Substitutions in a nanobody against a DUF4180 domain-containing protein

The starting design is a 112-residue nanobody (VHH) that sits against a mostly helical surface of its target, a DUF4180 domain-containing protein from Kiritimatiellales. All structures and changes in binding described here are predictions, and none has been measured.

Target sequence, possibly one domain of the full protein: MGYQLEFENCGSYLYARLSGKDSFAASLSYWNKIADQIKQTKHDRLLVHENLIGELTEAEMYDLVVDLQDSGLIDVRIAFFDENPADESLNNLGQLVANHRGGDICIFKSLSTARRWIEQVHE

Starting nanobody: EVQLVESGGGLVQAGGSLRLSCVASGITIGNHLKAWYRQPPGNERDWVATIYRDLTGYADSVKGRFTVSRDNAKNTLYLQMNSLEPEDTATYYCWDLRNKIWGQGTLVTVSS

The predicted pose of the binder on its target:
Amino acid sequence: MGYQLEFENCGSYLYARLSGKDSFAASLSYWNKIADQIKQTKHDRLLVHENLIGELTEAEMYDLVVDLQDSGLIDVRIAFFDENPADESLNNLGQLVANHRGGDICIFKSLSTARRWIEQVHE
Amino acid sequence: EVQLVESGGGLVQAGGSLRLSCVASGITIGNHLKAWYRQPPGNERDWVATIYRDLTGYADSVKGRFTVSRDNAKNTLYLQMNSLEPEDTATYYCWDLRNKIWGQGTLVTVSS
Repeated sequence: MGYQLEFENCGSYLYARLSGKDSFAASLSYWNKIADQIKQTKHDRLLVHENLIGELTEAEMYDLVVDLQDSGLIDVRIAFFDENPADESLNNLGQLVANHRGGDICIFKSLSTARRWIEQVHE
Repeated sequence: EVQLVESGGGLVQAGGSLRLSCVASGITIGNHLKAWYRQPPGNERDWVATIYRDLTGYADSVKGRFTVSRDNAKNTLYLQMNSLEPEDTATYYCWDLRNKIWGQGTLVTVSS
């Protein structure tokens, strides 16, 4: 697969960290593993921290979101932080497609702001 | 050869409206991802709005006030900005993801 995926149970939310190489196949793989981990831990909040090399096409990003529609992630509030600022436009596409289909994803420019946001959902 | 050219910026009073245009040449606006960004004076570029096919998305700070749209026959992307506030003062840029190109920008100044 070319990527590493690590989880940390942060109490009210699950933290997932990704590093290594990205591709459509890799993305489908690690998002399904994240969905499985969410089901196992019963979290409804997720912080995804990406540090990946590789770029999906627009069509691949669209197809990825569609392929994950039934994964259970639609019911999970997701904070998303990508260490590579060059990915912003493509990540915004993923957010747009996912949220249009009923998801709840917000993209952040720093890990600290993402963490603060995902911790504050009670209020 | 490939070019995005913004226009429609200017000075407007708070509460006013402007419509920005971004005309493409050498590429088509089409169904591919286009976005508006803005750069407030002395600050970094911030995402404003994205359009992909029929889907649109907005930054929280502009939701309900700004509308992105496109006219493929005119090969033009638009940003309708209503209820403008002084915080909206910035140079506005259009962005094409496929070719990774920016326009030259158009300045919007909102006075109180």

Numbering runs sequentially along each chain and follows no antibody scheme. In the binder's CDR1, His32 and the backbone of Leu33 hydrogen-bond to target Glu58. In CDR2, Tyr52 lies against target Glu58 and Leu93, and Leu55 against target Leu96, Val97 and His100. In CDR3, Trp95 hydrogen-bonds to target Ser89, Leu97 rests beside the same serine, and Lys100 forms a salt bridge with target Glu55. The framework also takes part: Tyr37 meets target Glu88 and Ser89, Trp47 meets target Asn92, and Asp46 pairs with target Lys109. Each step is made from, and compared with, the best design so far, called the baseline.

1. L97K puts a lysine in CDR3, where the binder's leucine touches target Glu58, Ser89 and Leu90. The substitution is predicted to impair binding, and the starting design remains the baseline. The variant cannot be placed reliably on the target, so its contacts are unknown. A nearby glutamate does not guarantee a salt bridge, and lysine may be too long for this site or too costly to strip of water.

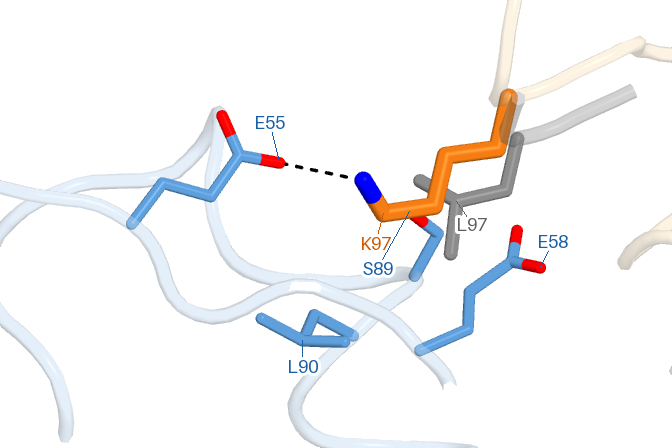
L97K, with the old side chain in gray, the new one in orange, and target Glu55, Glu58, Ser89 and Leu90 in blue. Throughout, dashed lines are the polar contacts of just the one model drawn; some don't hold up in repeat predictions, and the text doesn't count them.

2. L97N replaces the same leucine, against target Glu58, Ser89 and Leu90, with a neutral amide of similar size. The modelled interaction gets much stronger, and this variant becomes the baseline. Asn97 hydrogen-bonds to target Glu58. Elsewhere in the binder, Leu33 gains contact with target Glu58 and Ser89, His32 loses its hydrogen bond to Glu58, and Leu55 loses contact with target Val97. The likely explanation is that a short polar group can satisfy the glutamate's carboxylate, which leucine could only cover.

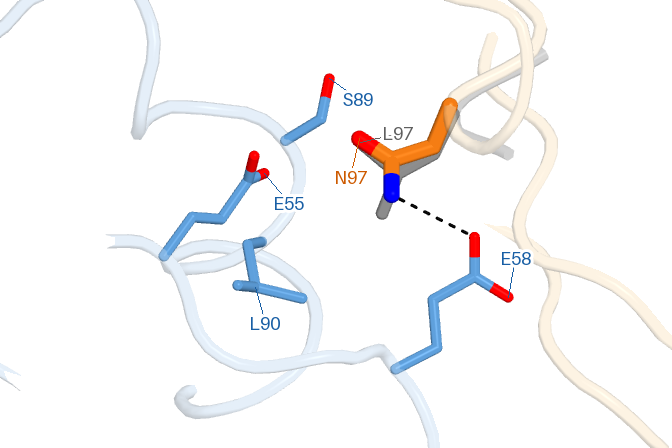
L97N beside target Glu55, Glu58, Ser89 and Leu90.

3. L33V shortens a CDR1 residue that touches target Glu58, Ser89 and Leu93 and bonds to Glu58 through its backbone. It is predicted to stabilize the complex and is carried forward. Val33 keeps all of these contacts except the one with Ser89. Binder His32 regains its bond to Glu58, binder Tyr37 switches its hydrogen bond from Ser89 to target Asn92, and binder Thr50 now meets target Leu96. The smaller, branched side chain may let the surrounding surfaces settle together more closely.

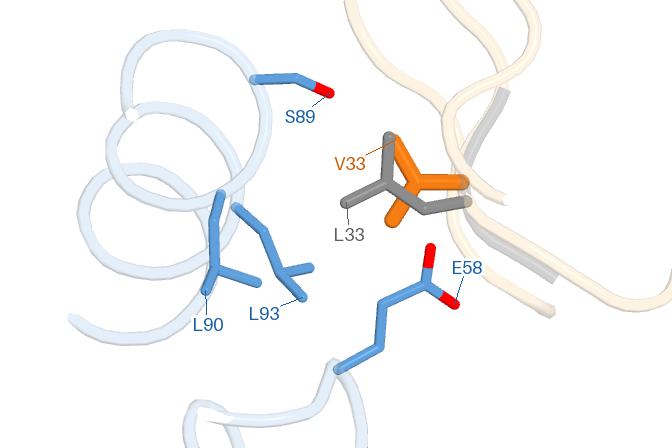
L33V with target Glu58, Ser89, Leu90 and Leu93.

4. G57Y adds an aromatic ring to CDR2, at a glycine that only grazes target Leu96. The variant is expected to be a much weaker binder and is dropped. No dependable arrangement of the complex emerges. There may be no room for the ring, or the loop may need a backbone shape that glycine adopts more easily.

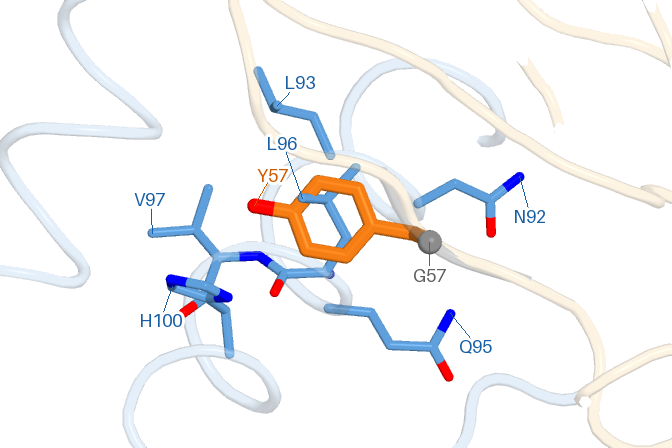
G57Y laid onto the earlier design's pose, with target Asn92, Leu93, Gln95, Leu96, Val97 and His100.

5. R53Y exchanges a CDR2 arginine that has no consistent contact with the target for tyrosine. This is predicted to improve binding, so Tyr53 joins the baseline. The tyrosine has no consistent partner on the target either, and the contacts do not explain the gain. An indirect effect on the loop that carries the neighbouring Tyr52 is one possibility.

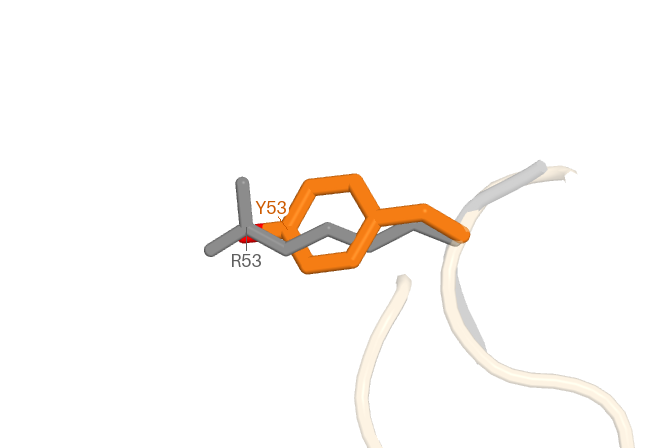
R53Y, with no target residue near enough to be drawn.

6. K34Q removes a positive charge from CDR1, at a lysine that makes no lasting contact with the target. The modelled interaction gets stronger, and the substitution is kept. Gln34 likewise forms no steady contact, so the cause is not visible at the interface. Altered overall charge or better support for the adjacent Val33 could contribute.

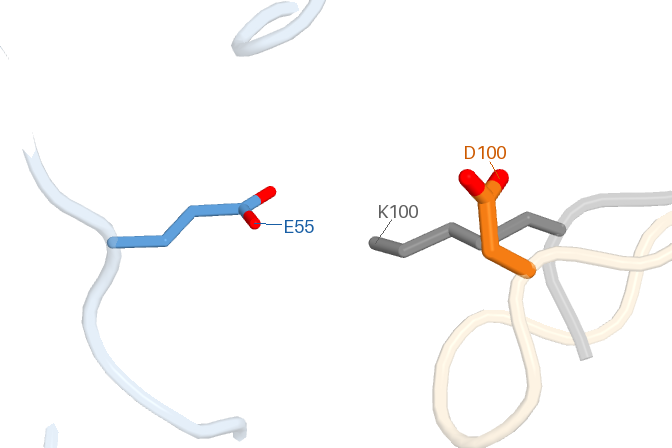
K34Q, with no target residue within drawing distance.

7. K100D reverses the charge of the CDR3 lysine that forms a salt bridge with target Glu55. It is predicted to destabilize the complex severely, and the baseline keeps Lys100. The variant's position on the target is uncertain. Aspartate cannot make the original salt bridge, and it probably adds repulsion by bringing a second carboxylate toward Glu55.

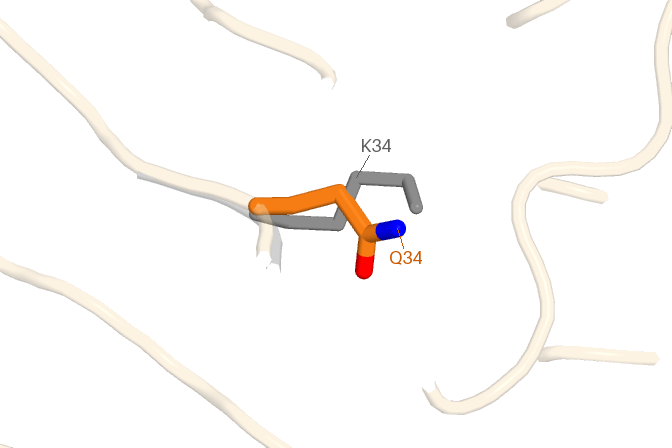
K100D and target Glu55.

8. H32W enlarges the CDR1 histidine that hydrogen-bonds to target Glu58. Predicted binding is essentially unchanged, and His32 stays. Trp32 only brushes the glutamate and does not keep the bond. This suggests that the histidine's bond contributes little, perhaps because binder Val33 and Asn97 also engage Glu58.

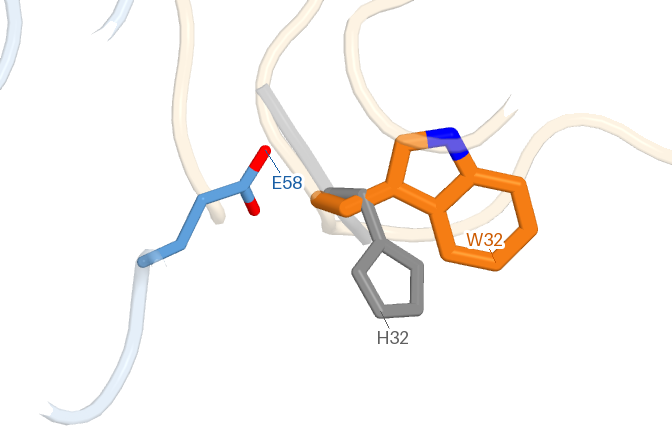
H32W next to target Glu58.

9. T50W puts the largest side chain in place of a small CDR2 threonine that rests against target Leu96. The modelled interaction gets much weaker, and the variant is set aside. It has no well-defined binding position from which to read contacts. The space at position 50 is probably tight, so that an indole would hold the two surfaces apart.

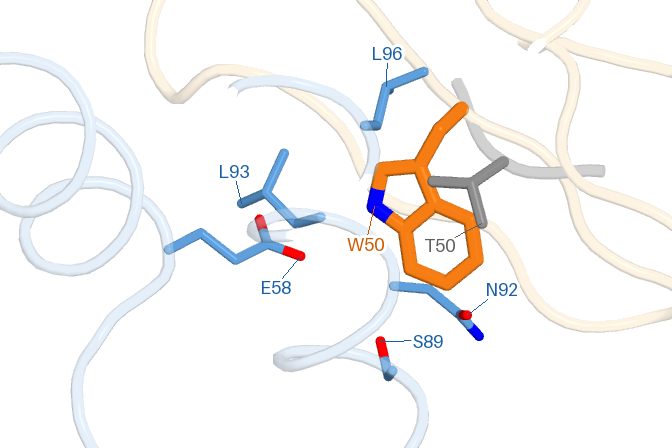
T50W among target Glu58, Ser89, Asn92, Leu93 and Leu96.

10. Y52L substitutes leucine for the CDR2 tyrosine, which in the current baseline lies against target Glu58, Tyr62 and Leu93. It is predicted to impair binding greatly, so Tyr52 is retained. The complex can no longer be modelled with confidence. Leucine is hydrophobic, but it may lack the reach and flat face needed to span these target residues.

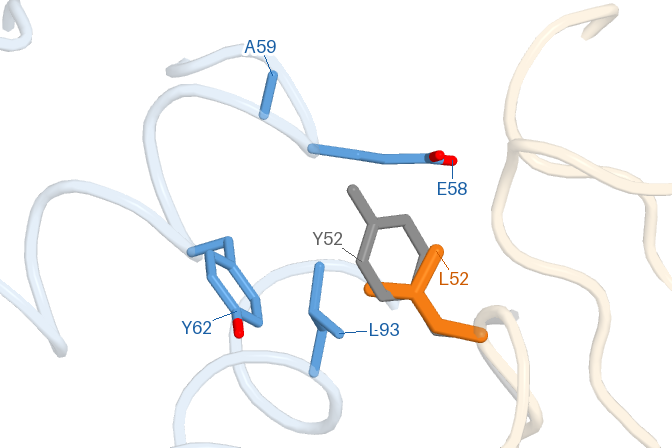
Y52L with target Glu58, Ala59, Tyr62 and Leu93.

11. K100T replaces the binder lysine paired with target Glu55 by a short, neutral residue. The variant is expected to be a weaker binder and is not adopted. Thr100 finds no steady partner, while binder Leu55 trades its contact with target His100 for one with target Tyr62. The penalty is smaller than with aspartate, which fits the idea that losing the salt bridge has a cost and introducing a negative charge adds to it.

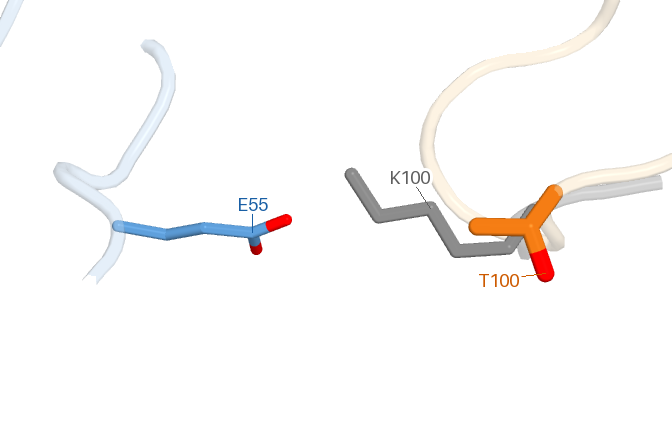
K100T near target Glu55.

12. R98Y changes a CDR3 arginine that makes only glancing contact with target Glu58. The modelled interaction is about as strong as before, and the baseline keeps Arg98. Tyr98 makes a backbone hydrogen bond to Glu58, binder Leu55 gains contact with target Tyr62, and binder Asn97 settles against target Ser89. A longer set of contacts thus need not mean better predicted binding.

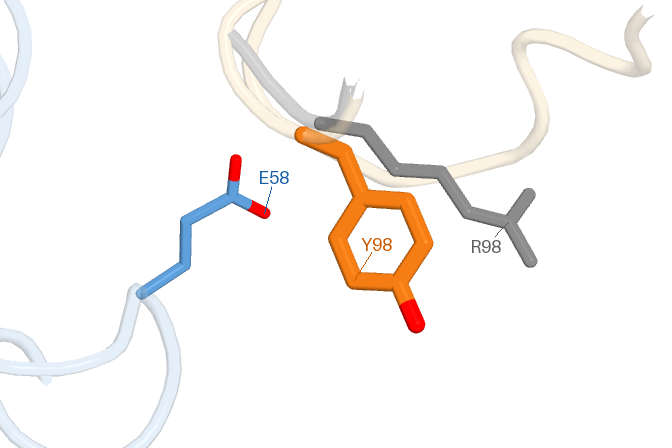
R98Y alongside target Glu58.

13. Y52Q places a polar amide where the binder's tyrosine meets target Glu58, Tyr62 and Leu93. The substitution is predicted to destabilize the complex markedly and is discarded. No trustworthy placement is found. Although glutamine can form hydrogen bonds, it presumably cannot replace the broad surface of the ring.

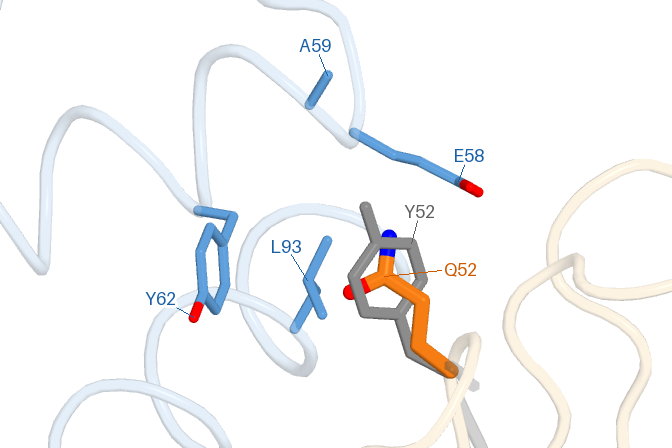
Y52Q beside target Glu58, Ala59, Tyr62 and Leu93.

14. Y52M exchanges that tyrosine, still against target Glu58, Tyr62 and Leu93, for a long, flexible hydrophobic side chain. This variant is expected to be a far weaker binder, leaving the baseline as it is. Its contacts are again unresolved. Since leucine, glutamine and methionine all fare poorly, the site seems to depend on tyrosine's shape, though these steps do not separate the role of the ring from that of its hydroxyl.

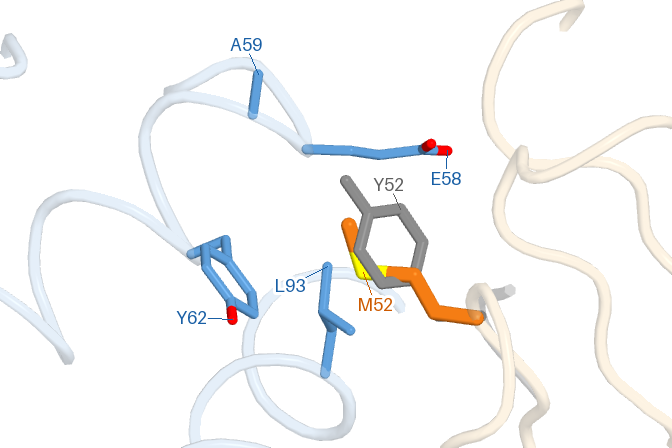
Y52M among target Glu58, Ala59, Tyr62 and Leu93.

15. R98K keeps the positive charge of the binder arginine that skims target Glu58. It is predicted to leave binding about the same and is not carried forward. Lys98 touches the glutamate just as lightly. With arginine, lysine and tyrosine all performing alike, this side chain appears to matter little.

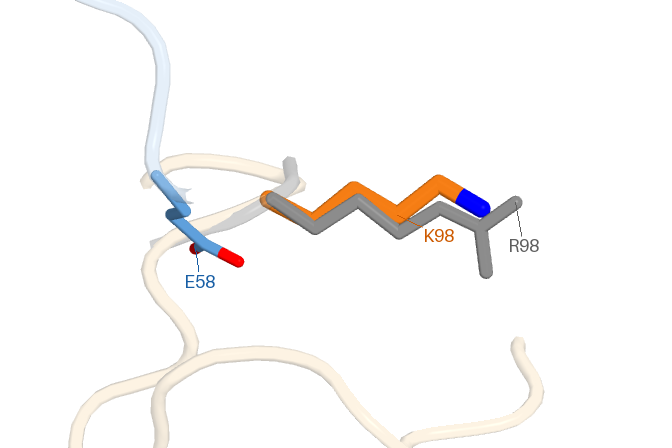
R98K and target Glu58.

16. T50L swaps the binder threonine touching target Leu96 for a somewhat larger, wholly nonpolar residue. It is predicted to impair binding sharply, and Thr50 stays. Leu50 contacts target Asn92 and Leu93 instead of Leu96. Binder Tyr37 shifts its hydrogen bond from Asn92 back to target Ser89, and binder Asn97 loses a hydrogen bond to Ser89 that it makes in the current baseline. Together with T50W, this suggests that extra bulk here disturbs the neighbouring contacts, although loss of the threonine hydroxyl may also count.

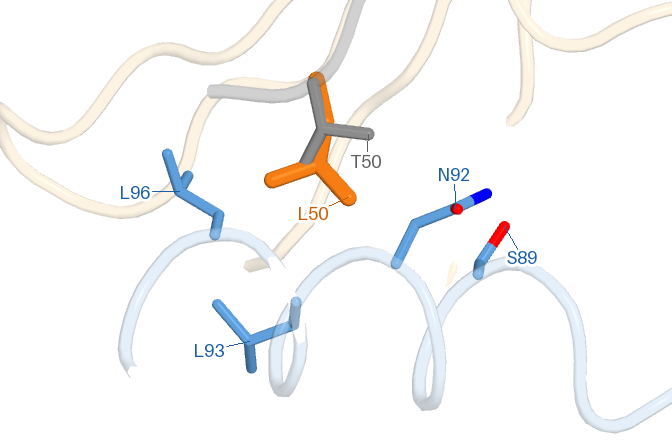
T50L with target Ser89, Asn92, Leu93 and Leu96.

17. L55W enlarges the CDR2 leucine that sits against target Leu96 and His100. The modelled interaction gets weaker, so the baseline keeps Leu55. Trp55 preserves both contacts and also reaches target Tyr62, which leaves the loss unexplained by contacts alone. Accommodating the larger ring may introduce strain.

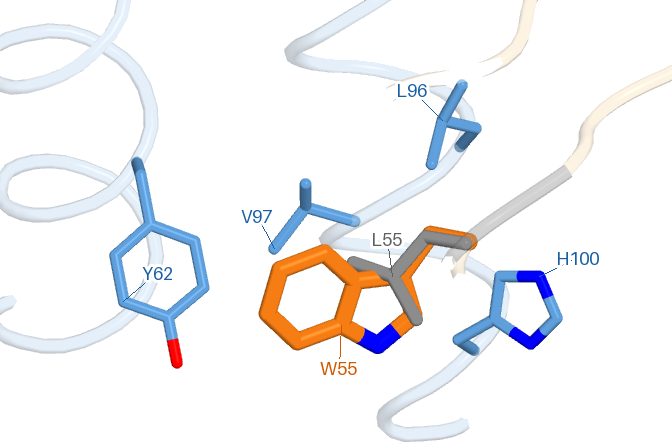
L55W near target Tyr62, Leu96, Val97 and His100.

The best design overall is L33V+K34Q+R53Y+L97N, which is expected to be a much stronger binder than the starting nanobody and has a confidently modelled interface.

Final nanobody: EVQLVESGGGLVQAGGSLRLSCVASGITIGNHVQAWYRQPPGNERDWVATIYYDLTGYADSVKGRFTVSRDNAKNTLYLQMNSLEPEDTATYYCWDNRNKIWGQGTLVTVSS

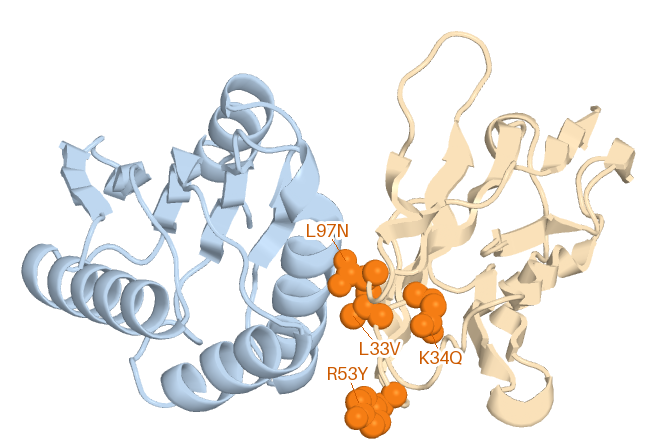
The whole final complex, with the target in pale blue, the binder in pale orange, and the side chains that differ from the start as orange spheres.

Against this target, the predictions favor a binder that offers compact polar partners to target Glu58 and Ser89. Asparagine at binder position 97 gives the largest predicted gain and bonds to both in the final design. Valine is preferred to leucine at position 33, where the backbone holds Glu58. Binder Trp95 on target Ser89, Tyr37 and Trp47 around target Asn92, and Arg45 and Asp46 at target Lys109 also belong to the modelled interface, but no substitution tests their importance.

Along the helical patch formed by target Tyr62, Leu93, Leu96 and His100, the predictions favor a close match in size and shape from the binder: tyrosine at 52, a small threonine at 50, leucine at 55 and glycine at 57. They also favor a positive residue, lysine, at binder position 100, opposite target Glu55. Binder positions 32 and 98 tolerate the alternatives tried, while Gln34 and Tyr53 improve predicted binding without steady contact with the target. The predictions argue against added bulk at binder positions 50, 55 and 57, non-aromatic replacements at 52, lysine at 97, and removing or, above all, reversing the charge at 100.